Interviewer: The binder covers a helix and its flanking loops on a peptidoglycan-binding protein from Cyanophyceae. It is an antibody Fv, numbered sequentially along each chain.

The target is: MVYSLSQFKAVLNGLGYNLGPDGHGGNYGNLLDSYTQAAIYEFQTEHRLPSTGVLDSATIEKARQLVRNLQHSLNLAVNAQLPVNEFYGVNTVKAVMQFQKTYDLPITGIAGYAVRKCLDNIVKQQLRQQLNSQRVSV

The starting design is: VH: QVQLVQSGAEVKKPGASVKVSCKASGYGVRRYMLHWVRQAPGQGLEWMGETYFGFDFSTYNEKFKGKATMTRDTSTSTAYMELSSLRSEDTAVYYCTILSSDLHALDYWGQGTLVTVSS VL: DIVMTQTPLSLSVTPGQPASISCRSSQSLVIKGGGVSLEWYLQKPGQSPKLLIYKVSNRASGVPDRFSGSGSGTGFTLKISRVEAEDVGVYYCFQNLEYPYTFGGGTKLEIK

The predicted pose of the binder on its target:
């Protein structure tokens, strides 16, 4: 599966990357402007990819992995029942907001690094609680 | 700061439609969750639904599905609520309000739009 | 739907005296993370509603410290330690935990 530029911009916005001064309405058209190139460059740098500011297959695959992991983690943490489809669409936004509300985080629908790290820790803690409960409930 | 300026009062006949606008100003509008709340004359507040500016979707109170249609235009930072097939019981003040992401609360309110439905 | 029941429906208070408004929800408003989803709004005559208290007990910006909120689970209270003339209006509790979000029926505060 390959993102359109518009779909990839939605993923960048959802993962917390800035797509422009206004960011309003999700600068999600198929235009590769300088703000989108800067966001791609930042994404590539943070994930140790060739930092070109140009969308390539390695960048797409990394973005898909991040969204897949997010959707799986949301399903575990708040029973979001998301299709793990690797698109940062309305259902993923709603699930992120549900997670943020549930754990008293700013409700933004944006799963930036700090939010994803928090979510990962919550999932790990739920697994530890389940294991401890199984050990005690004999 | 967020400011919400609503469209002016409307007088409509039964069966007509009305479209109320709510223009939001402030930094970070793409992250706003904008809500619609109504207040019939002499009555309390009633939540109608919400629209997300950053992602084009709305969630409705079931009571208002089919009556209300909530949309937004991000280029103008304006939310809209259209009420169809107006009846006299739709006479109310309609407020838009923004959920503060940090407070988890409706911190910013428009001035309200009176819609009067009379024959 | 979560039903929010306010009592009393109205109260008349001598300036300087305390006032207390109760709100009861039909189910717990506790969020899984430990927070509680309960807010208080004041609508002064002829005005839009204004946030007073969020997350049960936190005062919104600019709200005088004579206003306080308390409660847990399903029972909540808004207190005004010394009522002033500017406090006149209708007070609403509100939950945004579960769709549809719901307001209480309102409590009208008047000055004697």
């Amino acid at each position: 599966m390959v993102y359109s530029l518009s779909q990839f911009k939605a993923v960048l916005n959802g993962l917390g990357y800035n797509l422009g001064p206004d960011g309003h309405g999700g600068n999600y058209g198929n235009l590769l402007d300088s703000y989108t190139q800067a966001a791609i460059y930042e994404f590539q740098t943070e994930h140790r990819l060739p930092s070109t500011g140009v969308l390539d297959s390695a960048t797409i695959e990394k973005a898909r992995q991040l969204v897949r992991n997010l959707q799986h983690s949301l399903n575990l943490a708040v029973n979001a029942q998301l299709p793990v489809n690797e698109f940062y669409g309305v259902n993923t936004v709603k699930a992120v907001m549900q997670f943020q509300k549930t754990y008293d985080l700013p409700i933004t629908g944006i799963a930036g690094y700090a939010v994803r790290k928090c979510l990962d820790n919550i999932v790990k803690q739920q697994l530890r609680q389940q294991l401890n409960s199984q050990r005690v409930s004999v | 700061q967020v400011q919400l300026v609503q469209s002016g009062a409307e007088v409509k006949k039964p069966g007509a439609s009305v479209k109320v606008s709510c223009k939001a100003s402030g930094y970070g509008v793409r992250r706003y969750m904008l809500h619609w709340v109504r207040q019939a004359p002499g009555q309390g507040l009633e939540w109608m639904g919400e629209t997300y500016f950053g992602f084009d979707f709305s969630t409705y109170n079931e009571k208002f599905k089919g009556k209300a249609t909530m949309t937004r235009d991000t280029s103008t930072s304006t939310a809209y609520m259209e009420l169809s097939s107006l009846r006299s019981e739709d006479t109310a003040v309609y407020y838009c309000t923004i959920l503060s992401s940090d407070l988890h609360a409706l911190d910013y309110w428009g001035q309200g739009t009176l819609v009067t439905v009379s024959s | 739907d979560i039903v929010m029941t306010q009592t009393p429906l109205s109260l008349s208070v001598t300036p300087g005296q305390p006032a207390s408004i109760s709100c009861r929800s039909s189910q717990s408003l506790v969020i899984k993370g430990g927070g509680v989803s309960l807010e208080w709004y004041l609508q002064k005559p002829g005005q839009s509603p204004k946030l007073l208290i969020y997350k049960v007990s936190n005062r919104a910006s600019g709200v005088p410290d004579r206003f306080s909120g308390s409660g847990s689970g399903t029972g909540f209270t808004l207190k005004i330690s010394r009522v002033e003339a500017e406090d006149v209006g209708v007070y609403y509790c509100f939950q945004n935990l579960e769709y549809p979000y719901t307001f209480g029926g309102g409590t009208k505060l008047e000055i004697k």

How should we read the outcomes?

Designer: However believable, these structures and binding effects are computed, not measured. Binder residues carry a VH or VL label; all others belong to the target.

Interviewer: What does the first step, VH F57Y/VL K32R, do?

Designer: Predicted affinity falls. VH Phe57, in CDR-H2, lies against Val90, Val93 and Lys94, and tyrosine loses Val93. In CDR-L1, VL Arg32 keeps lysine's contacts with the Ala77 backbone and Thr102. The hydroxyl may suit the valines poorly, but neither mutation is isolated.

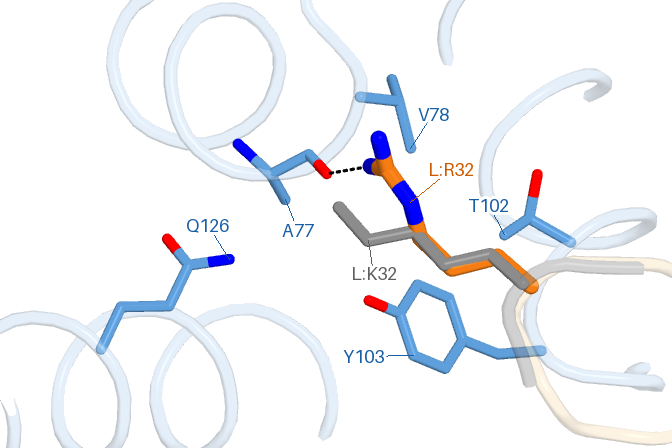
VL K32R near Ala77 and Thr102, with the old side chain gray, the new orange and target residues blue. Here and below, any dashes link polar atoms that lie close in one sampled model; some don't hold up in repeat predictions, and the text doesn't count them.

Interviewer: And VH V29I, in CDR-H1?

Designer: Predicted affinity holds level. Neither side chain makes lasting contact with the target, and the starting design remains the running best.

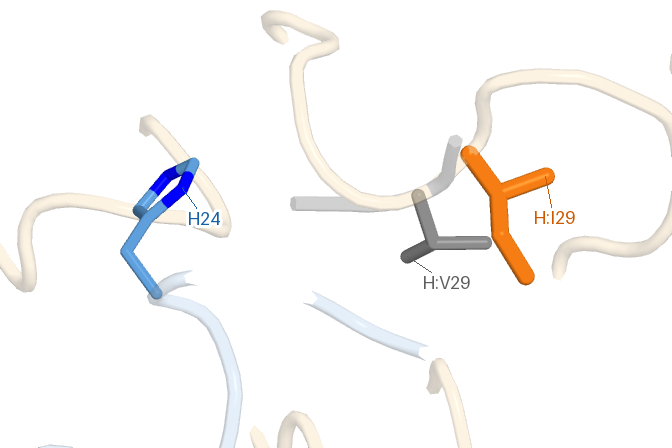
VH V29I, with target His24.

Interviewer: What about VH S101N, in CDR-H3?

Designer: It is a poorer predicted binder. Asparagine keeps the backbone pairing with Ile107 and adds a hydrogen bond, but loses Pro106, while VH Phe55 loses Tyr88 and Ile110. The new bond brings no net benefit, though it is unclear whether the lost packing is to blame.

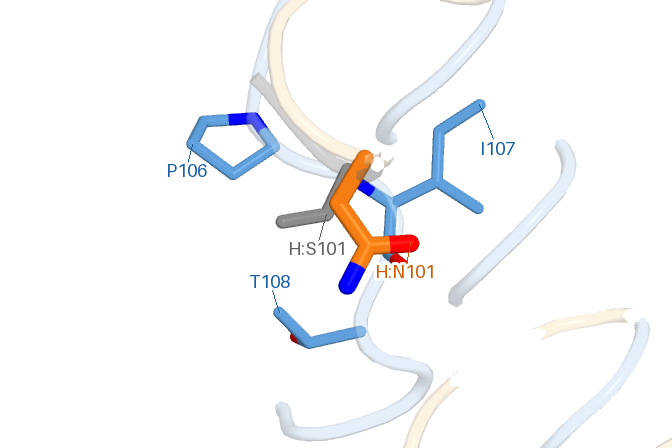
VH S101N beside target Pro106 and Ile107.

Interviewer: How does VH L99I/VL L97R fare?

Designer: Predicted affinity falls steeply. The original CDR3 leucines only graze Ile107 and Lys101, respectively, and the variant cannot be placed reliably. Arginine might repel Lys101, but such light contacts leave the size of the drop unexplained.

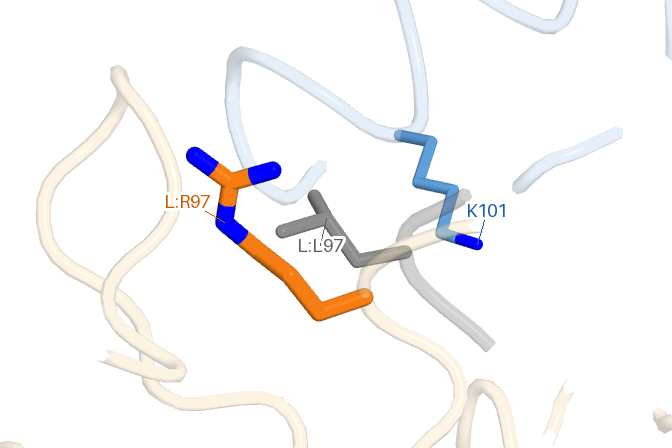
VL L97R near target Lys101.

Interviewer: And VH F57L/S101G?

Designer: It is expected to be a much weaker binder, with no dependable model of the complex. Leucine offers Val90, Val93 and Lys94 less surface than the ring does, and glycine may loosen the loop that pairs with Ile107. Either could be responsible.

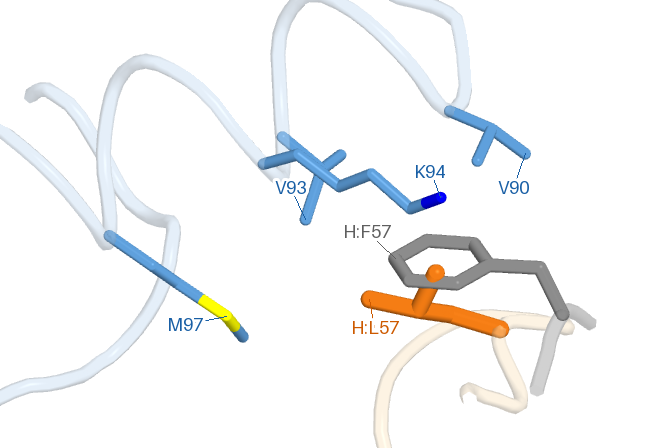
VH F57L beside target Val90, Val93 and Lys94.

Interviewer: What comes of VH Y52F/VL I31R?

Designer: Predicted affinity rises, making this the running best. Without the hydroxyl, VH Phe52 in CDR-H2 touches Val93 as well as Met97, and nearby VH Phe55 trades Tyr88 and Ile110 for Gly89 and Val90. In CDR-L1, VL Ile31 rests on Thr102, whereas arginine lies along Lys101, hydrogen-bonds to its backbone and forms a salt bridge with Asp104. Both nonpolar packing and charge pairing plausibly help.

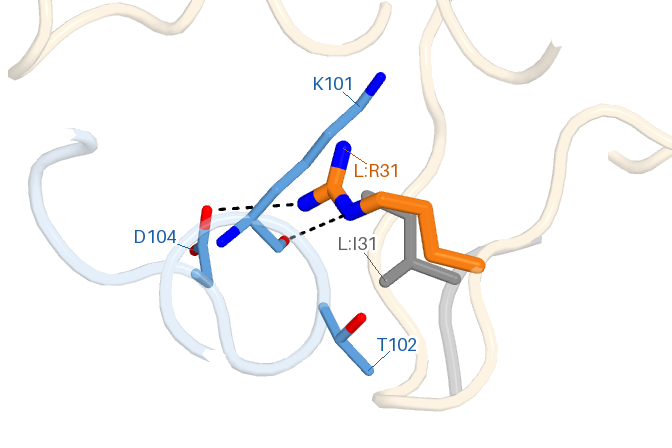
VL I31R with target Lys101, Thr102 and Asp104.

Interviewer: From there, what does VL R31D/N96V do?

Designer: It is predicted to bind far more weakly, and its placement is uncertain. Aspartate removes the salt bridge partner of Asp104 and may repel it. VL Asn96, in CDR-L3, bonds to Lys101 through its own backbone, which valine could displace.

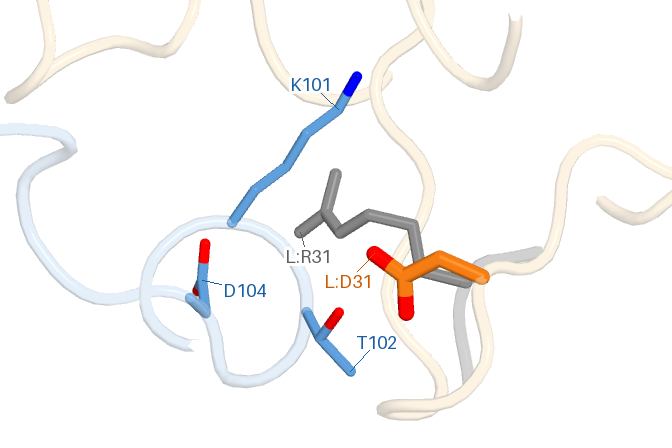
VL R31D laid onto the earlier design's pose, near target Lys101 and Asp104.

Interviewer: And VH H104F/VL R31W?

Designer: This is a far poorer predicted binder, lacking a trustworthy pose. VH His104, in CDR-H3, nestles among Lys101, Asp104 and Ile107 and hydrogen-bonds to the Leu105 backbone. Phenylalanine's ring has no such bonding group, and tryptophan lacks arginine's charge, so lost polar interactions are a likely cause.

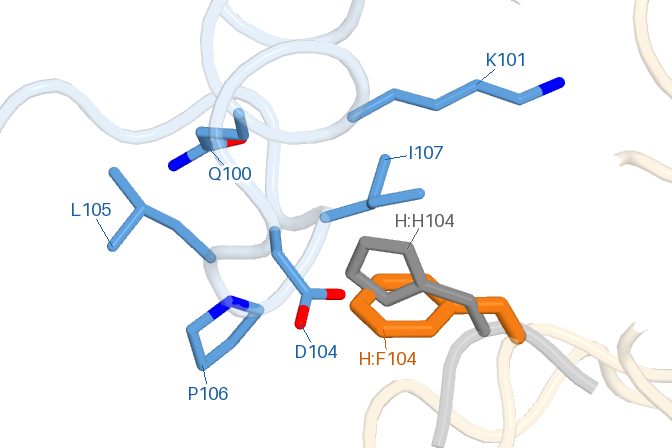
VH H104F among target Lys101, Asp104, Leu105 and Ile107.

Interviewer: How about VH G54Q/VL Y101E?

Designer: Predicted affinity falls. In CDR-H2, glutamine, like glycine, only brushes the area around His24 and Gly25. In CDR-L3, VL Tyr101 hydrogen-bonds to Lys101, but glutamate finds no steady partner despite its complementary charge. VH Phe55 also loses Gly89, and either loss may matter.

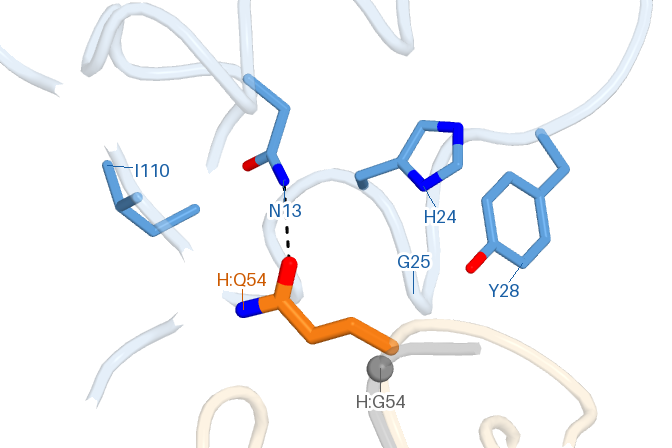
VH G54Q near target Asn13, His24 and Gly25.

Interviewer: What does the step to VH S101L give?

Designer: Predicted binding is about the same, so serine stays. Leucine gives up packing against Ile107 but preserves the backbone pairing, which suggests the main chain matters more in that contact.

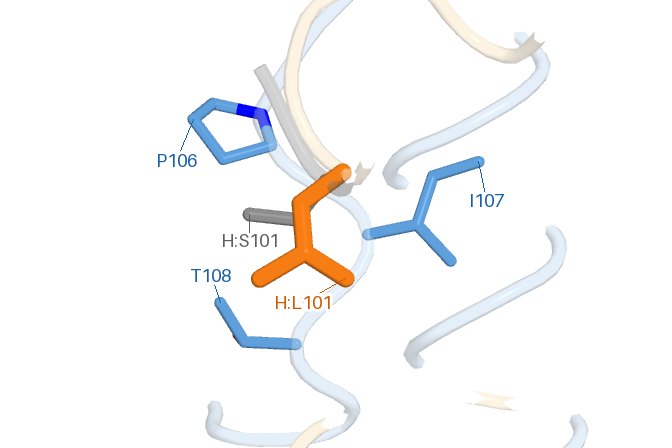
VH S101L beside target Pro106, Ile107 and Thr108.

Interviewer: And VH R30S/S100N?

Designer: It is predicted to bind more tightly and becomes the running best. In CDR-H1, VH Arg30 leans on Gly25, while serine just skims His24. In CDR-H3, neither residue at VH position 100 engages the target steadily, but neighboring VH Leu99 now settles against Ile107. The benefit may be indirect, and cannot be assigned to either mutation.

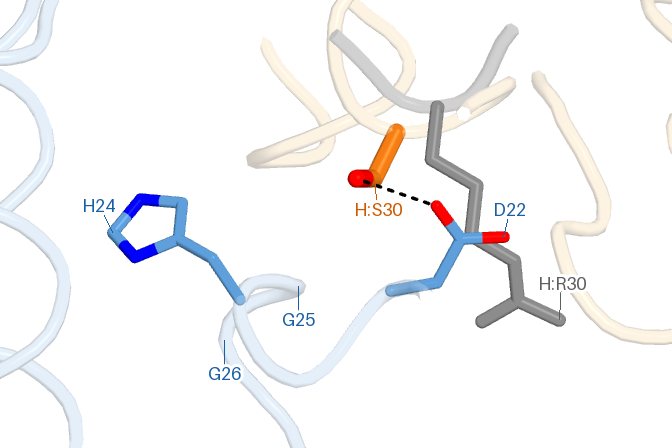
VH R30S near target His24 and Gly25.

Interviewer: What happens with VH Y27N/VL G33L?

Designer: It is expected to be a weaker binder. In CDR-L1, leucine presses against Tyr103, which glycine hardly reaches, and VH position 27, in CDR-H1, has no stable contact either way. The contacts don't explain the decline; altered loop shapes might.

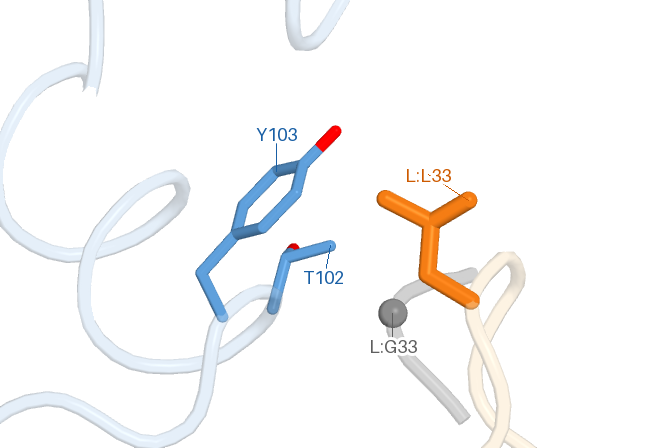
VL G33L beside target Thr102 and Tyr103.

Interviewer: And VH F55M/S101N?

Designer: Predicted affinity is essentially unchanged, and the pair is not kept. Methionine retains the ring's contacts with Gly89, Val90 and Val93 but drops Gly26. Asparagine again adds a bond to the Ile107 backbone. Both could be neutral, or they could cancel.

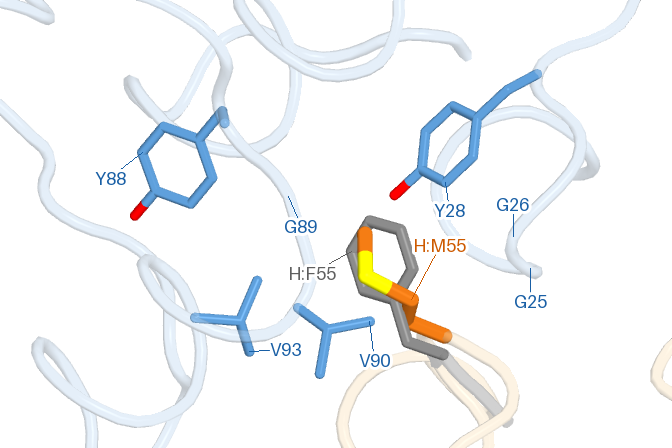
VH F55M with target Gly26, Gly89, Val90 and Val93.

Interviewer: How does VH F55H/H104T turn out?

Designer: Predicted affinity falls sharply, and the binder's position on the target becomes uncertain. Histidine puts a more polar ring where VH Phe55 meets Val90 and Val93. Threonine is probably too short to reproduce the packing of VH His104 or its bond to the Leu105 backbone. Either change could account for the loss.

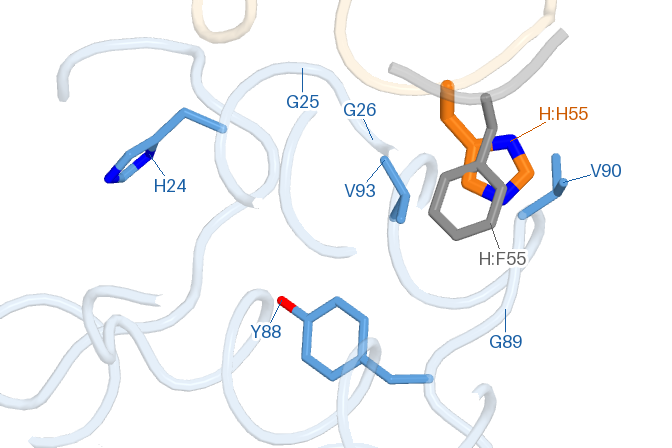
VH F55H near target Gly89, Val90 and Val93.

Interviewer: What about VH V29R/R31S?

Designer: It is expected to bind about as well, leaving the running best in place. Both mutations lie in CDR-H1. The new arginine scarcely reaches Thr108, while serine exchanges VH Arg31's packing against Ile110 for a hydrogen bond to the His24 backbone, perhaps an even trade.

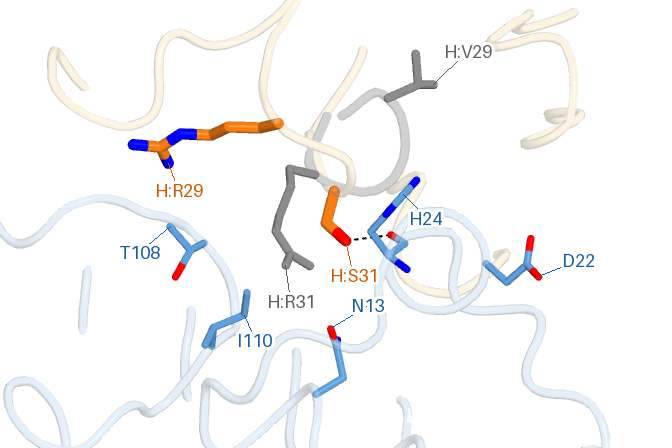
VH V29R/R31S with target His24, Thr108 and Ile110.

Interviewer: And the step to VH F55R/L99R?

Designer: Predicted affinity stays about level, so neither mutation is carried forward. VH Arg55 leaves the valines to lie against Tyr28 and hydrogen-bond to the Tyr88 backbone. VH Arg99 rests on Ile107, as leucine does. Meanwhile VL Arg31 loses its salt bridge with Asp104 and sits near the like charge of Lys101. The new contacts may offset these losses.

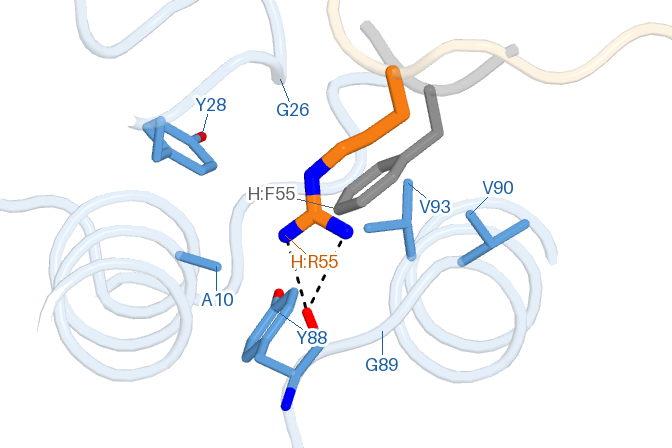
VH F55R with target Tyr28, Tyr88, Val90 and Val93.

Interviewer: What does VH F55M do alone?

Designer: It is a better predicted binder and becomes the running best. Methionine again holds Gly89, Val90 and Val93 and lets go of Gly26, while VL Lys32 comes off Thr102. No added contact explains the gain, though a flexible nonpolar chain may fit this patch better than a rigid ring. Since the same mutation gains nothing alongside VH S101N, the asparagine probably cancels its benefit.

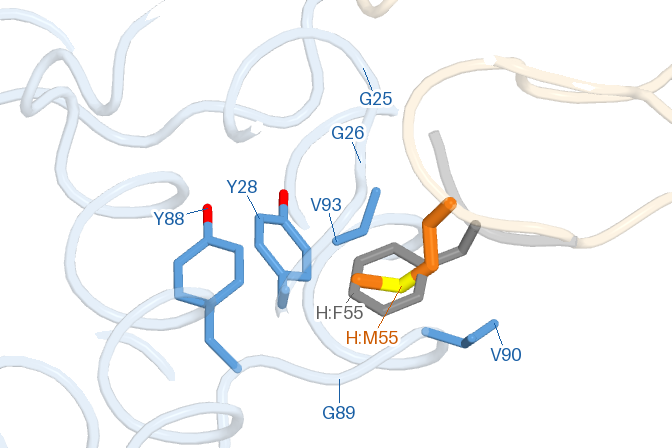
VH F55M beside target Gly89, Val90 and Val93.

Interviewer: Which design is best overall?

Designer: That one, which is expected to be a far stronger binder than the start. It carries VH R30S/Y52F/F55M/S100N and VL I31R.

Its sequence is: VH: QVQLVQSGAEVKKPGASVKVSCKASGYGVSRYMLHWVRQAPGQGLEWMGETFFGMDFSTYNEKFKGKATMTRDTSTSTAYMELSSLRSEDTAVYYCTILNSDLHALDYWGQGTLVTVSS VL: DIVMTQTPLSLSVTPGQPASISCRSSQSLVRKGGGVSLEWYLQKPGQSPKLLIYKVSNRASGVPDRFSGSGSGTGFTLKISRVEAEDVGVYYCFQNLEYPYTFGGGTKLEIK

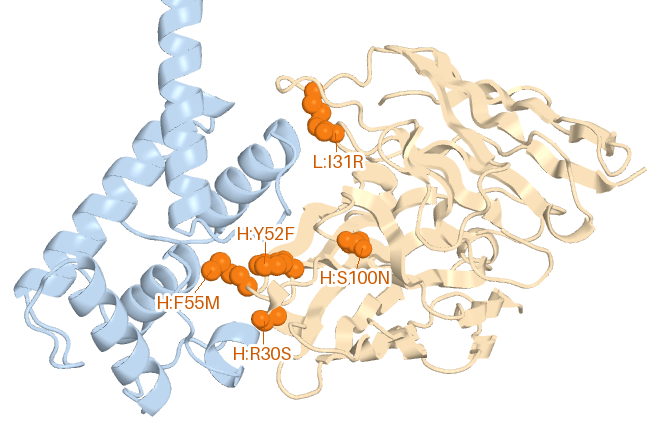
The whole final complex, with the target pale blue, the binder pale orange and the side chains that differ from the start as orange spheres.

Interviewer: So what does this target want from a binder?

Designer: The predictions favor nonpolar CDR-H2 side chains over Val90, Val93 and Met97, namely VH Phe52, VH Met55 and VH Phe57. Arginine is tolerated at VH position 55, where it finds other partners. Along the loop from Asp104 to Ile107, they favor VH Leu99 for packing, VH Ser101 for backbone pairing, and VH His104 for a ring that both packs and hydrogen-bonds. From the light chain, they favor a positive VL Arg31 and VL Lys55 beside Asp104, with VL Tyr101 and the VL Asn96 backbone bonding to Lys101. VH Ser30 and VH Asn100 are favored as a pair.

They disfavor asparagine at VH position 101, despite its extra hydrogen bond. They also argue against replacing VH Phe57, VH His104 or VL Tyr101, or putting an acidic or aromatic residue at VL position 31, although each of those cautions rests on paired mutations.